The target is a PepSY domain-containing protein from a Pseudomonadota bacterium.

Target sequence: MKTLSTIFAATLLSSVAFAQAPAGTISTKDKKSKDYASLATITLQEAVDAALVKVPGKAVDAELDSENGFLVYEVKVVATDNTNHEVTVDAGNKAILKAEAKKGMFK

Starting minibinder sequence: QKKKKLAAAAENATYPRMVIFGDGTIMSRLGIDEDGELFAEITRPGRPVEIIPVDSEREFDRVVAREKRAARAAA

Modelled complex:
């Protein structure tokens, strides 16, 4: 009795292919900037802490703001190698939406 | 009495904005107290925390700019 086990290449459909970081979670449409603090579900310190995990260094500025219609914290970090970074943190779930190296000094 | 007012305002505030300058030694925070009133909180080494009422975020920016100039002049 001959039974040949043919191994079929299972095509793993990467149905979880996360090619893009998620968009923000808290809409700023119809919101005034004076009301942003009450809409955020994370604190400024939580956003700073999340940014520093992404870019180790010293935070020198953080601001609750709107980007692409979503509520975010924009955190400026001087990395441990003295390069400057701006980290955008979602104010709803702490996701890192963007991290960019910047020229110049934040001082 | 003044100390109690200042402590109460800062203790329960939310802070949408922070700036650190003076080589990491000075922090200015924009705070919003429980009544929705804005203030600048300035923390400097060797000095009491200063709380300055502001009527807008733009006024906070002016306070920060003033404090940065003072820190540079003292350096």
């Amino acid at each position: 009795m001959k039974t040949l086990s043919t191994i079929f290449a299972a095509t793993l459909l990467s149905s979880v292919a996360f090619a893009q970081a998620p968009a923000g979670t808290i809409s700023t449409k119809d919101k005034k900037s004076k009301d942003y603090a009450s809409l955020a579900t994370i604190t400024l310190q939580e956003a700073v802490d999340a940014a520093l995990v992404k870019v180790p260094g010293k935070a020198v500025d953080a601001e609750l703001d709107s980007e692409n219609g979503f509520l975010v914290y924009e955190v400026k970090v001087v990395a441990t190698d003295n390069t400057n970074h701006e980290v955008t943190v979602d104010a709803g779930n702490k996701a890192i939406l963007k991290a960019e190296a910047k020229k110049g000094m934040f001082k | 009495q003044k100390k109690k007012k200042l402590a109460a305002a800062a203790e329960n505030a939310t802070y949408p904005r922070m700036v650190i300058f003076g080589d990491g030694t000075i922090m200015s925070r924009l705070g919003i107290d429980e009544d929705g009133e804005l203030f600048a909180e300035i923390t400097r080494p060797g000095r009491p925390v200063e709380i300055i009422p502001v009527d807008s975020e733009r006024e906070f920016d002016r306070v920060v700019a003033r404090e940065k100039r003072a820190a540079r002049a003292a350096a």

All structures and binding effects described here are model predictions, not experimental findings.

What happens when the starting design, the first template, takes P16W, R17Y and V19Y in its first strand? Computed binding goes down sharply. In the template, P16 forms a backbone hydrogen bond with target L64, and R17 rests against target E63. The candidate cannot be placed reliably. Three aromatic rings may crowd this strand pairing, but no single swap can be blamed.

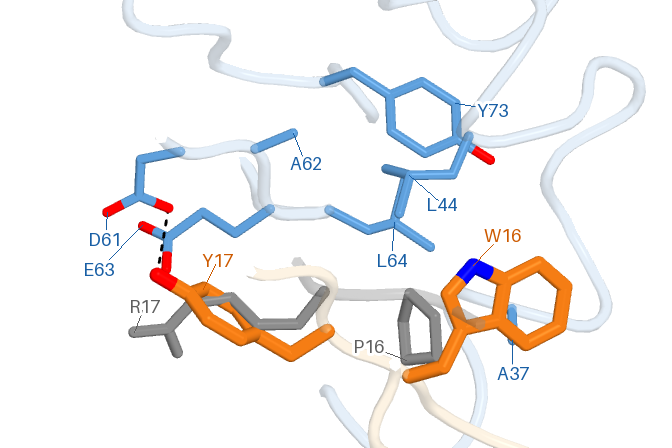
P16W and R17Y near target E63 and L64, with old side chains gray, new ones orange and target residues blue. These views use one predicted model apiece and draw its polar contacts as dashes; the discussion ignores those that don't recur across predictions.

How do R17E and V19P fare together with E57T, in the binder's second helix? Computed binding falls steeply, with no dependable bound structure. E57T removes a negative charge near target E63, but R17E introduces another. Proline also lacks the backbone NH used in strand pairing, so either strand swap could be harmful.

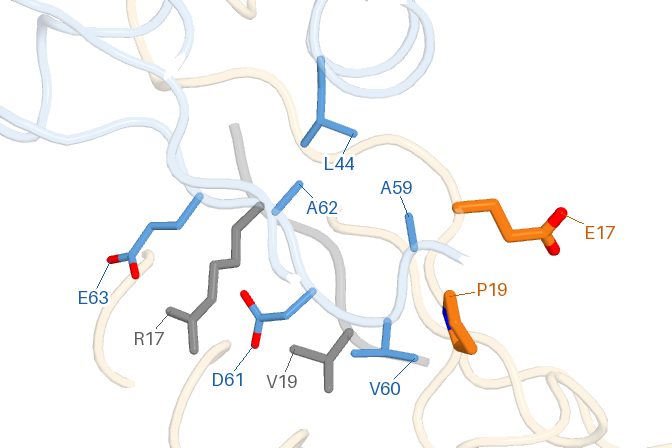
R17E and V19P, laid onto the earlier pose near target D61 and E63.

What about R17N, I32V in the binder's second strand and K68F in its second helix? The result is a large drop in computed binding and an uncertain placement. In the template, I32 and K68 only graze target A37 and K107. Shortening R17, which lies against target E63, is a plausible but unisolated cause.

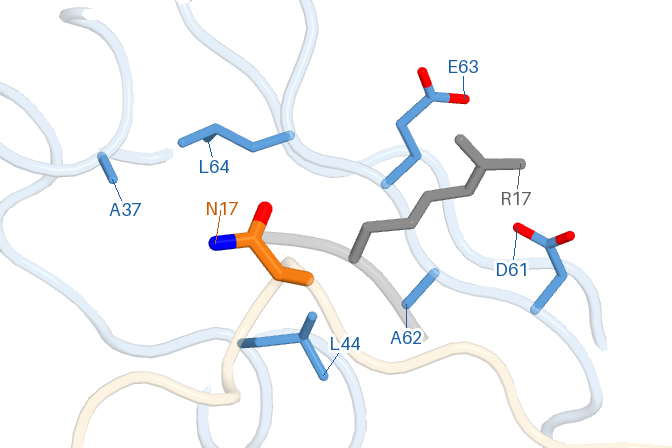
R17N, laid onto the earlier pose near target E63.

What does V19Q do alone? Computed binding goes up, and this candidate becomes the template. Both side chains merely brush target V60 and D61, so the contacts do not explain the gain. A polar amide may simply suit the surroundings of acidic D61 better than valine does.

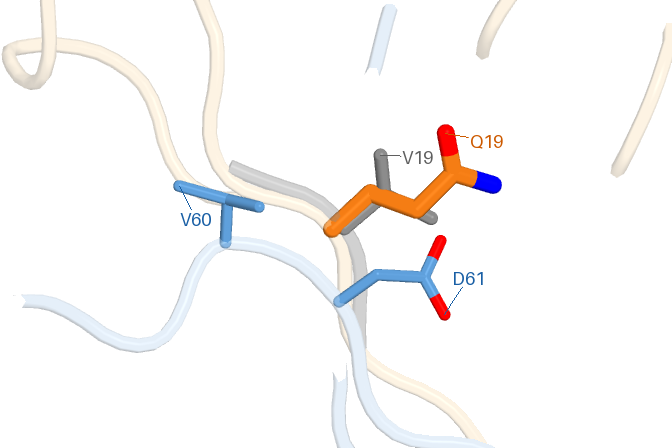
V19Q beside target V60 and D61.

Does trimming the next residue with I20V matter? Computed binding stays about level, so the template is unchanged. The backbone hydrogen bond to target V60 persists, and binder M18 picks up contact with target A62. Isoleucine's extra carbon appears dispensable.

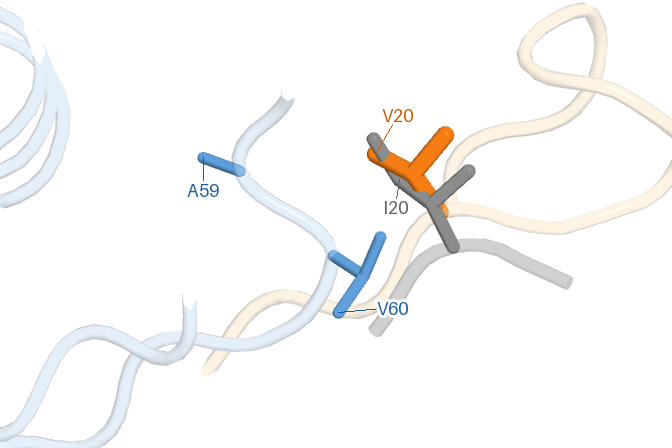
I20V near target A59 and V60.

How does the template respond to Y15M with Q19D? Down goes computed binding, by a wide margin, and the binder has no convincing position. Template Y15 lightly touches target L44 and Y73. Losing its ring may matter, as may putting a negative charge near target D61.

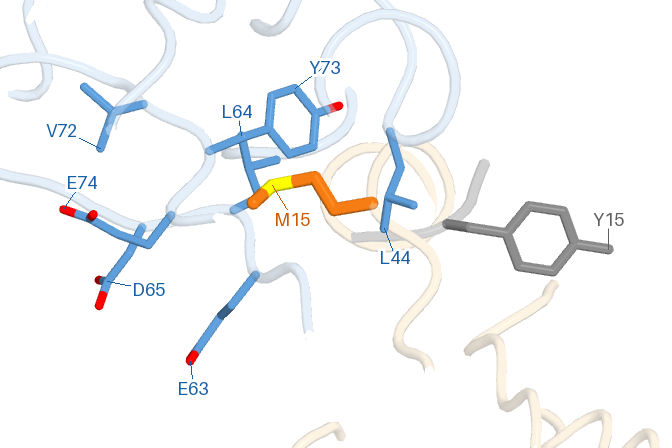
Y15M, laid onto the earlier pose near target L44 and Y73.

What follows from I20L and K68Y? Computed binding goes down. L20 keeps the backbone bond to target V60 and adds packing against it, while Y68 loses the lysine's faint contact with target K107. These small differences do not clearly account for the decline.

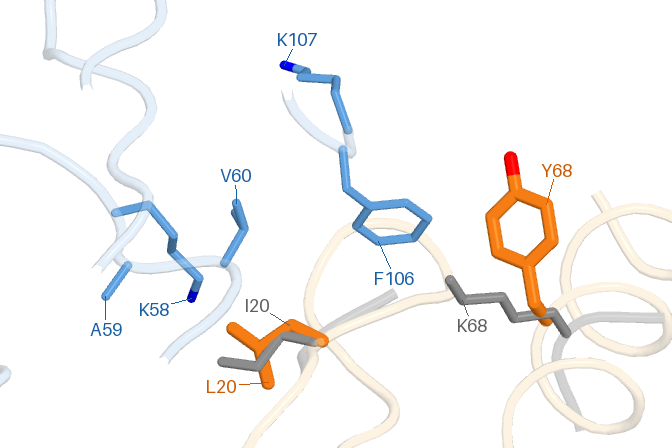
I20L and K68Y with target V60 and K107.

Suppose the first strand takes R17H, Q19D and I20H? Computed binding drops heavily, and no trustworthy complex emerges. The template residues lie along target E63, D61 and V60. Aspartate may be repelled by D61, and histidine may fit poorly against nonpolar V60, though the effects cannot be separated.

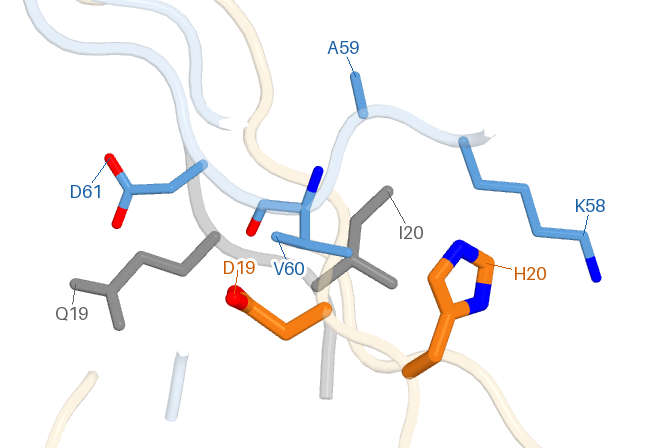
I20H and Q19D, laid onto the earlier pose near target V60 and D61.

Where do Y15R and M18L lead? They take computed binding far down and leave the binder's placement unresolved. Template M18 nestles against target L44 and D61 while its backbone pairs with A62. Branched leucine may fit there less well, and arginine at 15 brings a charge toward hydrophobic L44.

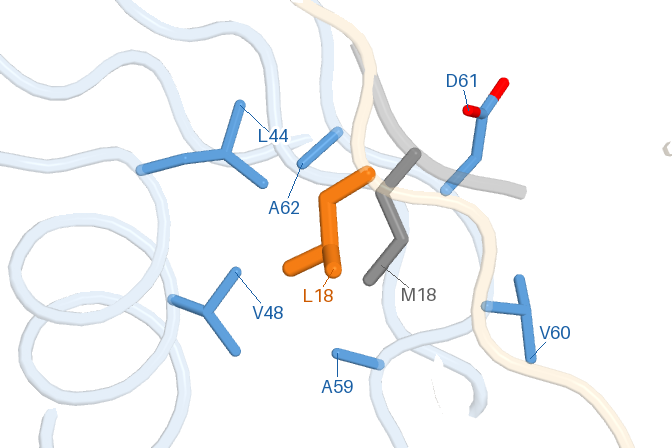
M18L near target L44, D61 and A62.

What is the effect of R17H, M18Y and Q19D? The candidate suffers a large fall in computed binding, with no reliable docking. These swaps alter three consecutive residues along target D61 to E63. Q19D has now appeared in three steep declines, consistent with charge repulsion, but always in company.

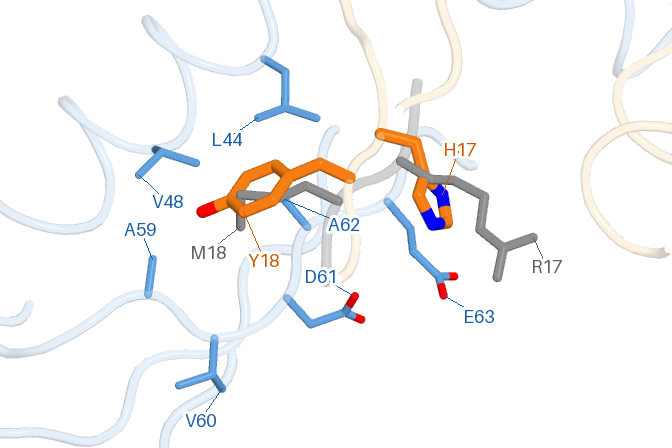
M18Y and R17H near target L44, A62 and E63.

How do the chemically conservative Y15F, M18L and I20M perform? Computed binding goes down a long way, although the backbone bonds to target A62 and V60 survive. F15 still skims target L44 and Y73, and M20 gains packing against V60. L18 keeps contact with L44 but loses D61, hinting that methionine's reach matters, though this small loss hardly explains so large a fall.

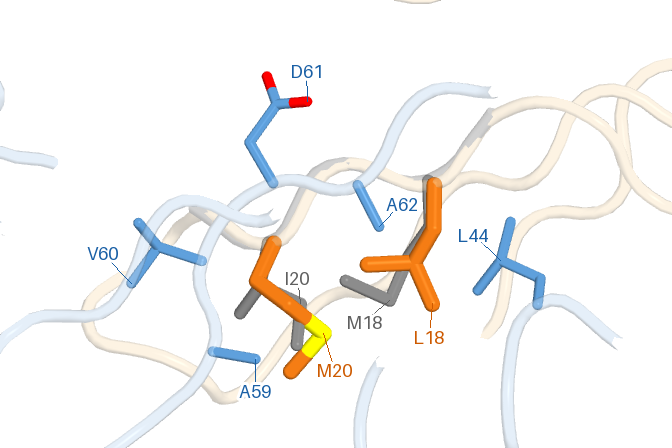
M18L and I20M near target L44, V60 and D61.

What comes of pairing P16L with I20V? Computed binding rises, and both swaps join Q19 in the template. L16 keeps the backbone bond to target L64 but now packs against A37 instead. V20 rests on target V60, binder Y15 settles against L44, and M18 adds A59 and A62. Since I20V alone made little difference, P16L is the likelier contributor, perhaps because removing proline lets the strand sit more snugly.

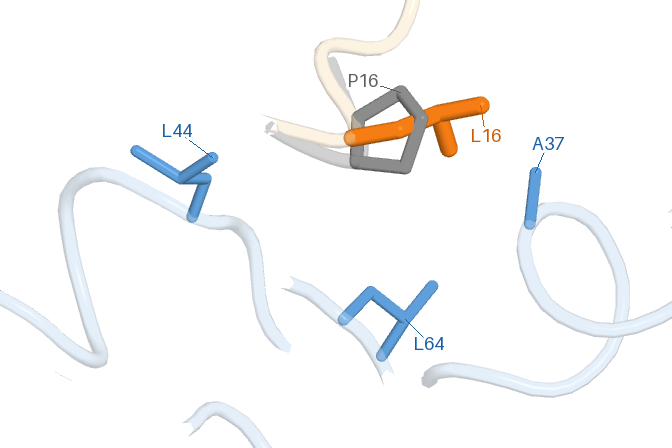
P16L near target A37, L44 and L64.

Does V20L change anything? There is no appreciable shift in computed binding, and valine stays. Leucine retains the backbone bond and packing with target V60 and also reaches K58, while binder M18 gains contact with V60. Additional contacts do not necessarily improve a prediction.

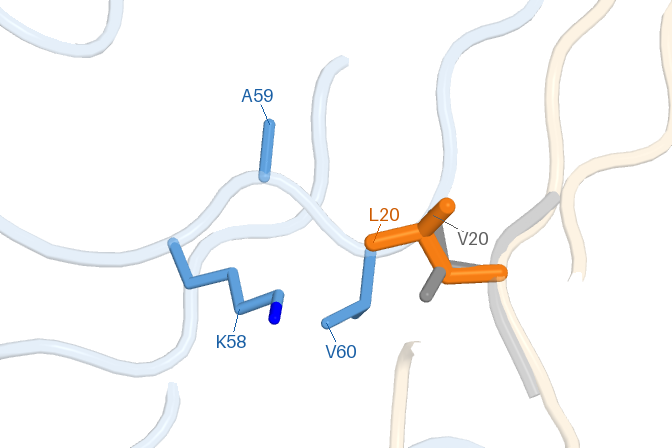
V20L beside target K58 and V60.

How about N12G in the binder's first helix, with T14Q and M18F in its first strand? Computed binding declines. Position 12 has no lasting target contact either way. Q14 keeps threonine's packing against target A37 and adds a hydrogen bond to its backbone, while F18 extends to target V48 and V60. The added contacts do not explain the loss; glycine may loosen the helix, or the ring may be too bulky.

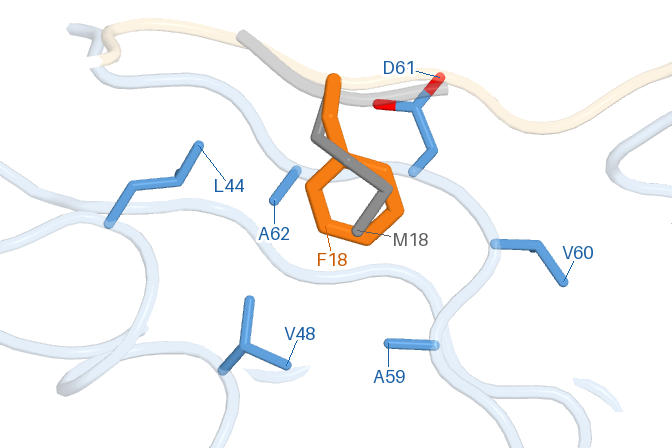
M18F near target L44, V48 and V60.

And if M18F is combined with V20F? Computed binding goes down by a large amount. Both backbone bonds remain, F18 again reaches target V48 and V60, and binder Q19 gains packing and a hydrogen bond with target D61. However, binder Y15 no longer packs against target L44. Two rigid rings may shift the strand unfavorably.

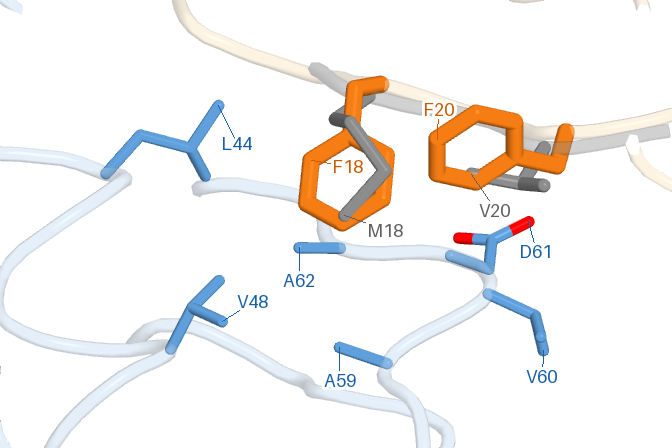
M18F and V20F near target L44, V48 and V60.

What do L16M, R17M and Q19R do together? Up goes computed binding, and all three enter the template. M16 touches both target A37 and L64 while preserving the backbone bond, and M17 lies against target E63 as arginine did. Where glutamine made only glancing contact, R19 packs against target D61, forms a salt bridge with it and hydrogen-bonds to the backbone of A62. That charge pairing is an attractive explanation, though it is not tested alone.

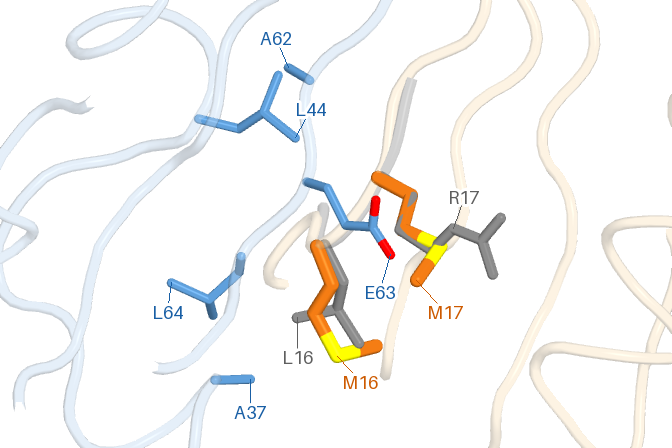
L16M and R17M near target A37, E63 and L64.

What happens when M17R restores the original arginine? Computed binding goes down, so methionine is kept. Either residue packs against target E63, but with R17 present, binder R19 loses its hydrogen bond to the backbone of target A62. The two nearby arginines may interfere with each other. Methionine is favored in this setting, despite the target's neighboring negative charge.

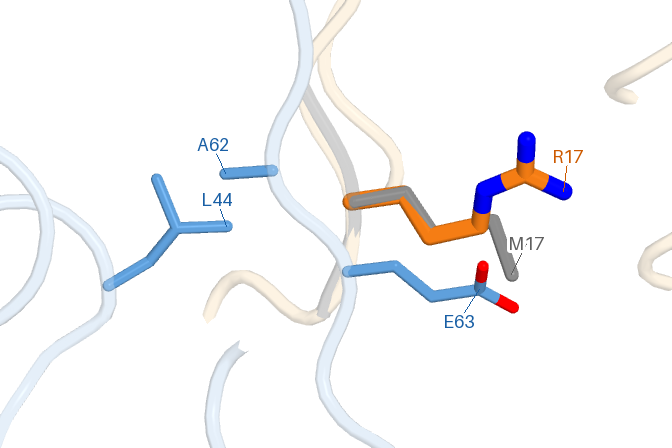
M17R near target A62 and E63.

The best design overall carries P16M, R17M, V19R and I20V relative to the start. Its computed binding is far higher, and its interface is predicted with confidence.

Final sequence: QKKKKLAAAAENATYMMMRVFGDGTIMSRLGIDEDGELFAEITRPGRPVEIIPVDSEREFDRVVAREKRAARAAA

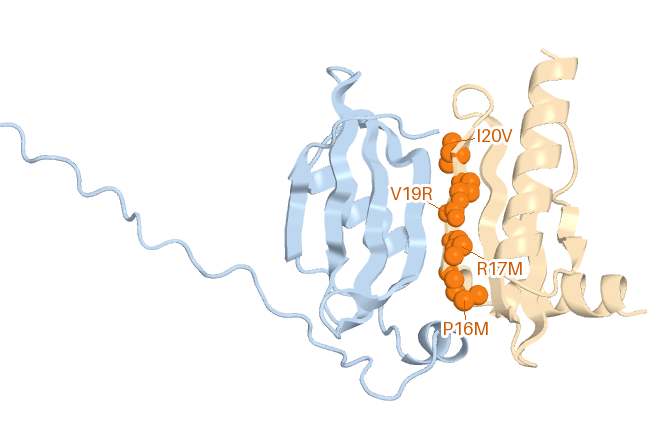
The final complex, with the target pale blue, the binder pale orange and side chains that differ from the start as orange spheres.

For this target, the predictions favor a binder strand whose positions 16, 18 and 20 form backbone hydrogen bonds with target L64, A62 and V60. Position 16 suits a flexible hydrophobic side chain that reaches target A37 and L64. Position 18 does best with methionine, packed among target L44, A59, D61 and A62. At 20, valine is enough to cover target V60, and isoleucine or leucine does about as well in single swaps. Binder T14 and Y15 extend the interface onto target A37 and L44.

Along the target's acidic residues, the favored arrangement is arginine at 19, paired with D61, and uncharged methionine at 17, against E63. The predictions argue against a second arginine at 17 once R19 is present. They also discourage acids at 17 or 19, proline at 19, leucine at 18 and aromatic rings across positions 16 to 20, although those warnings come from candidates with several swaps at once.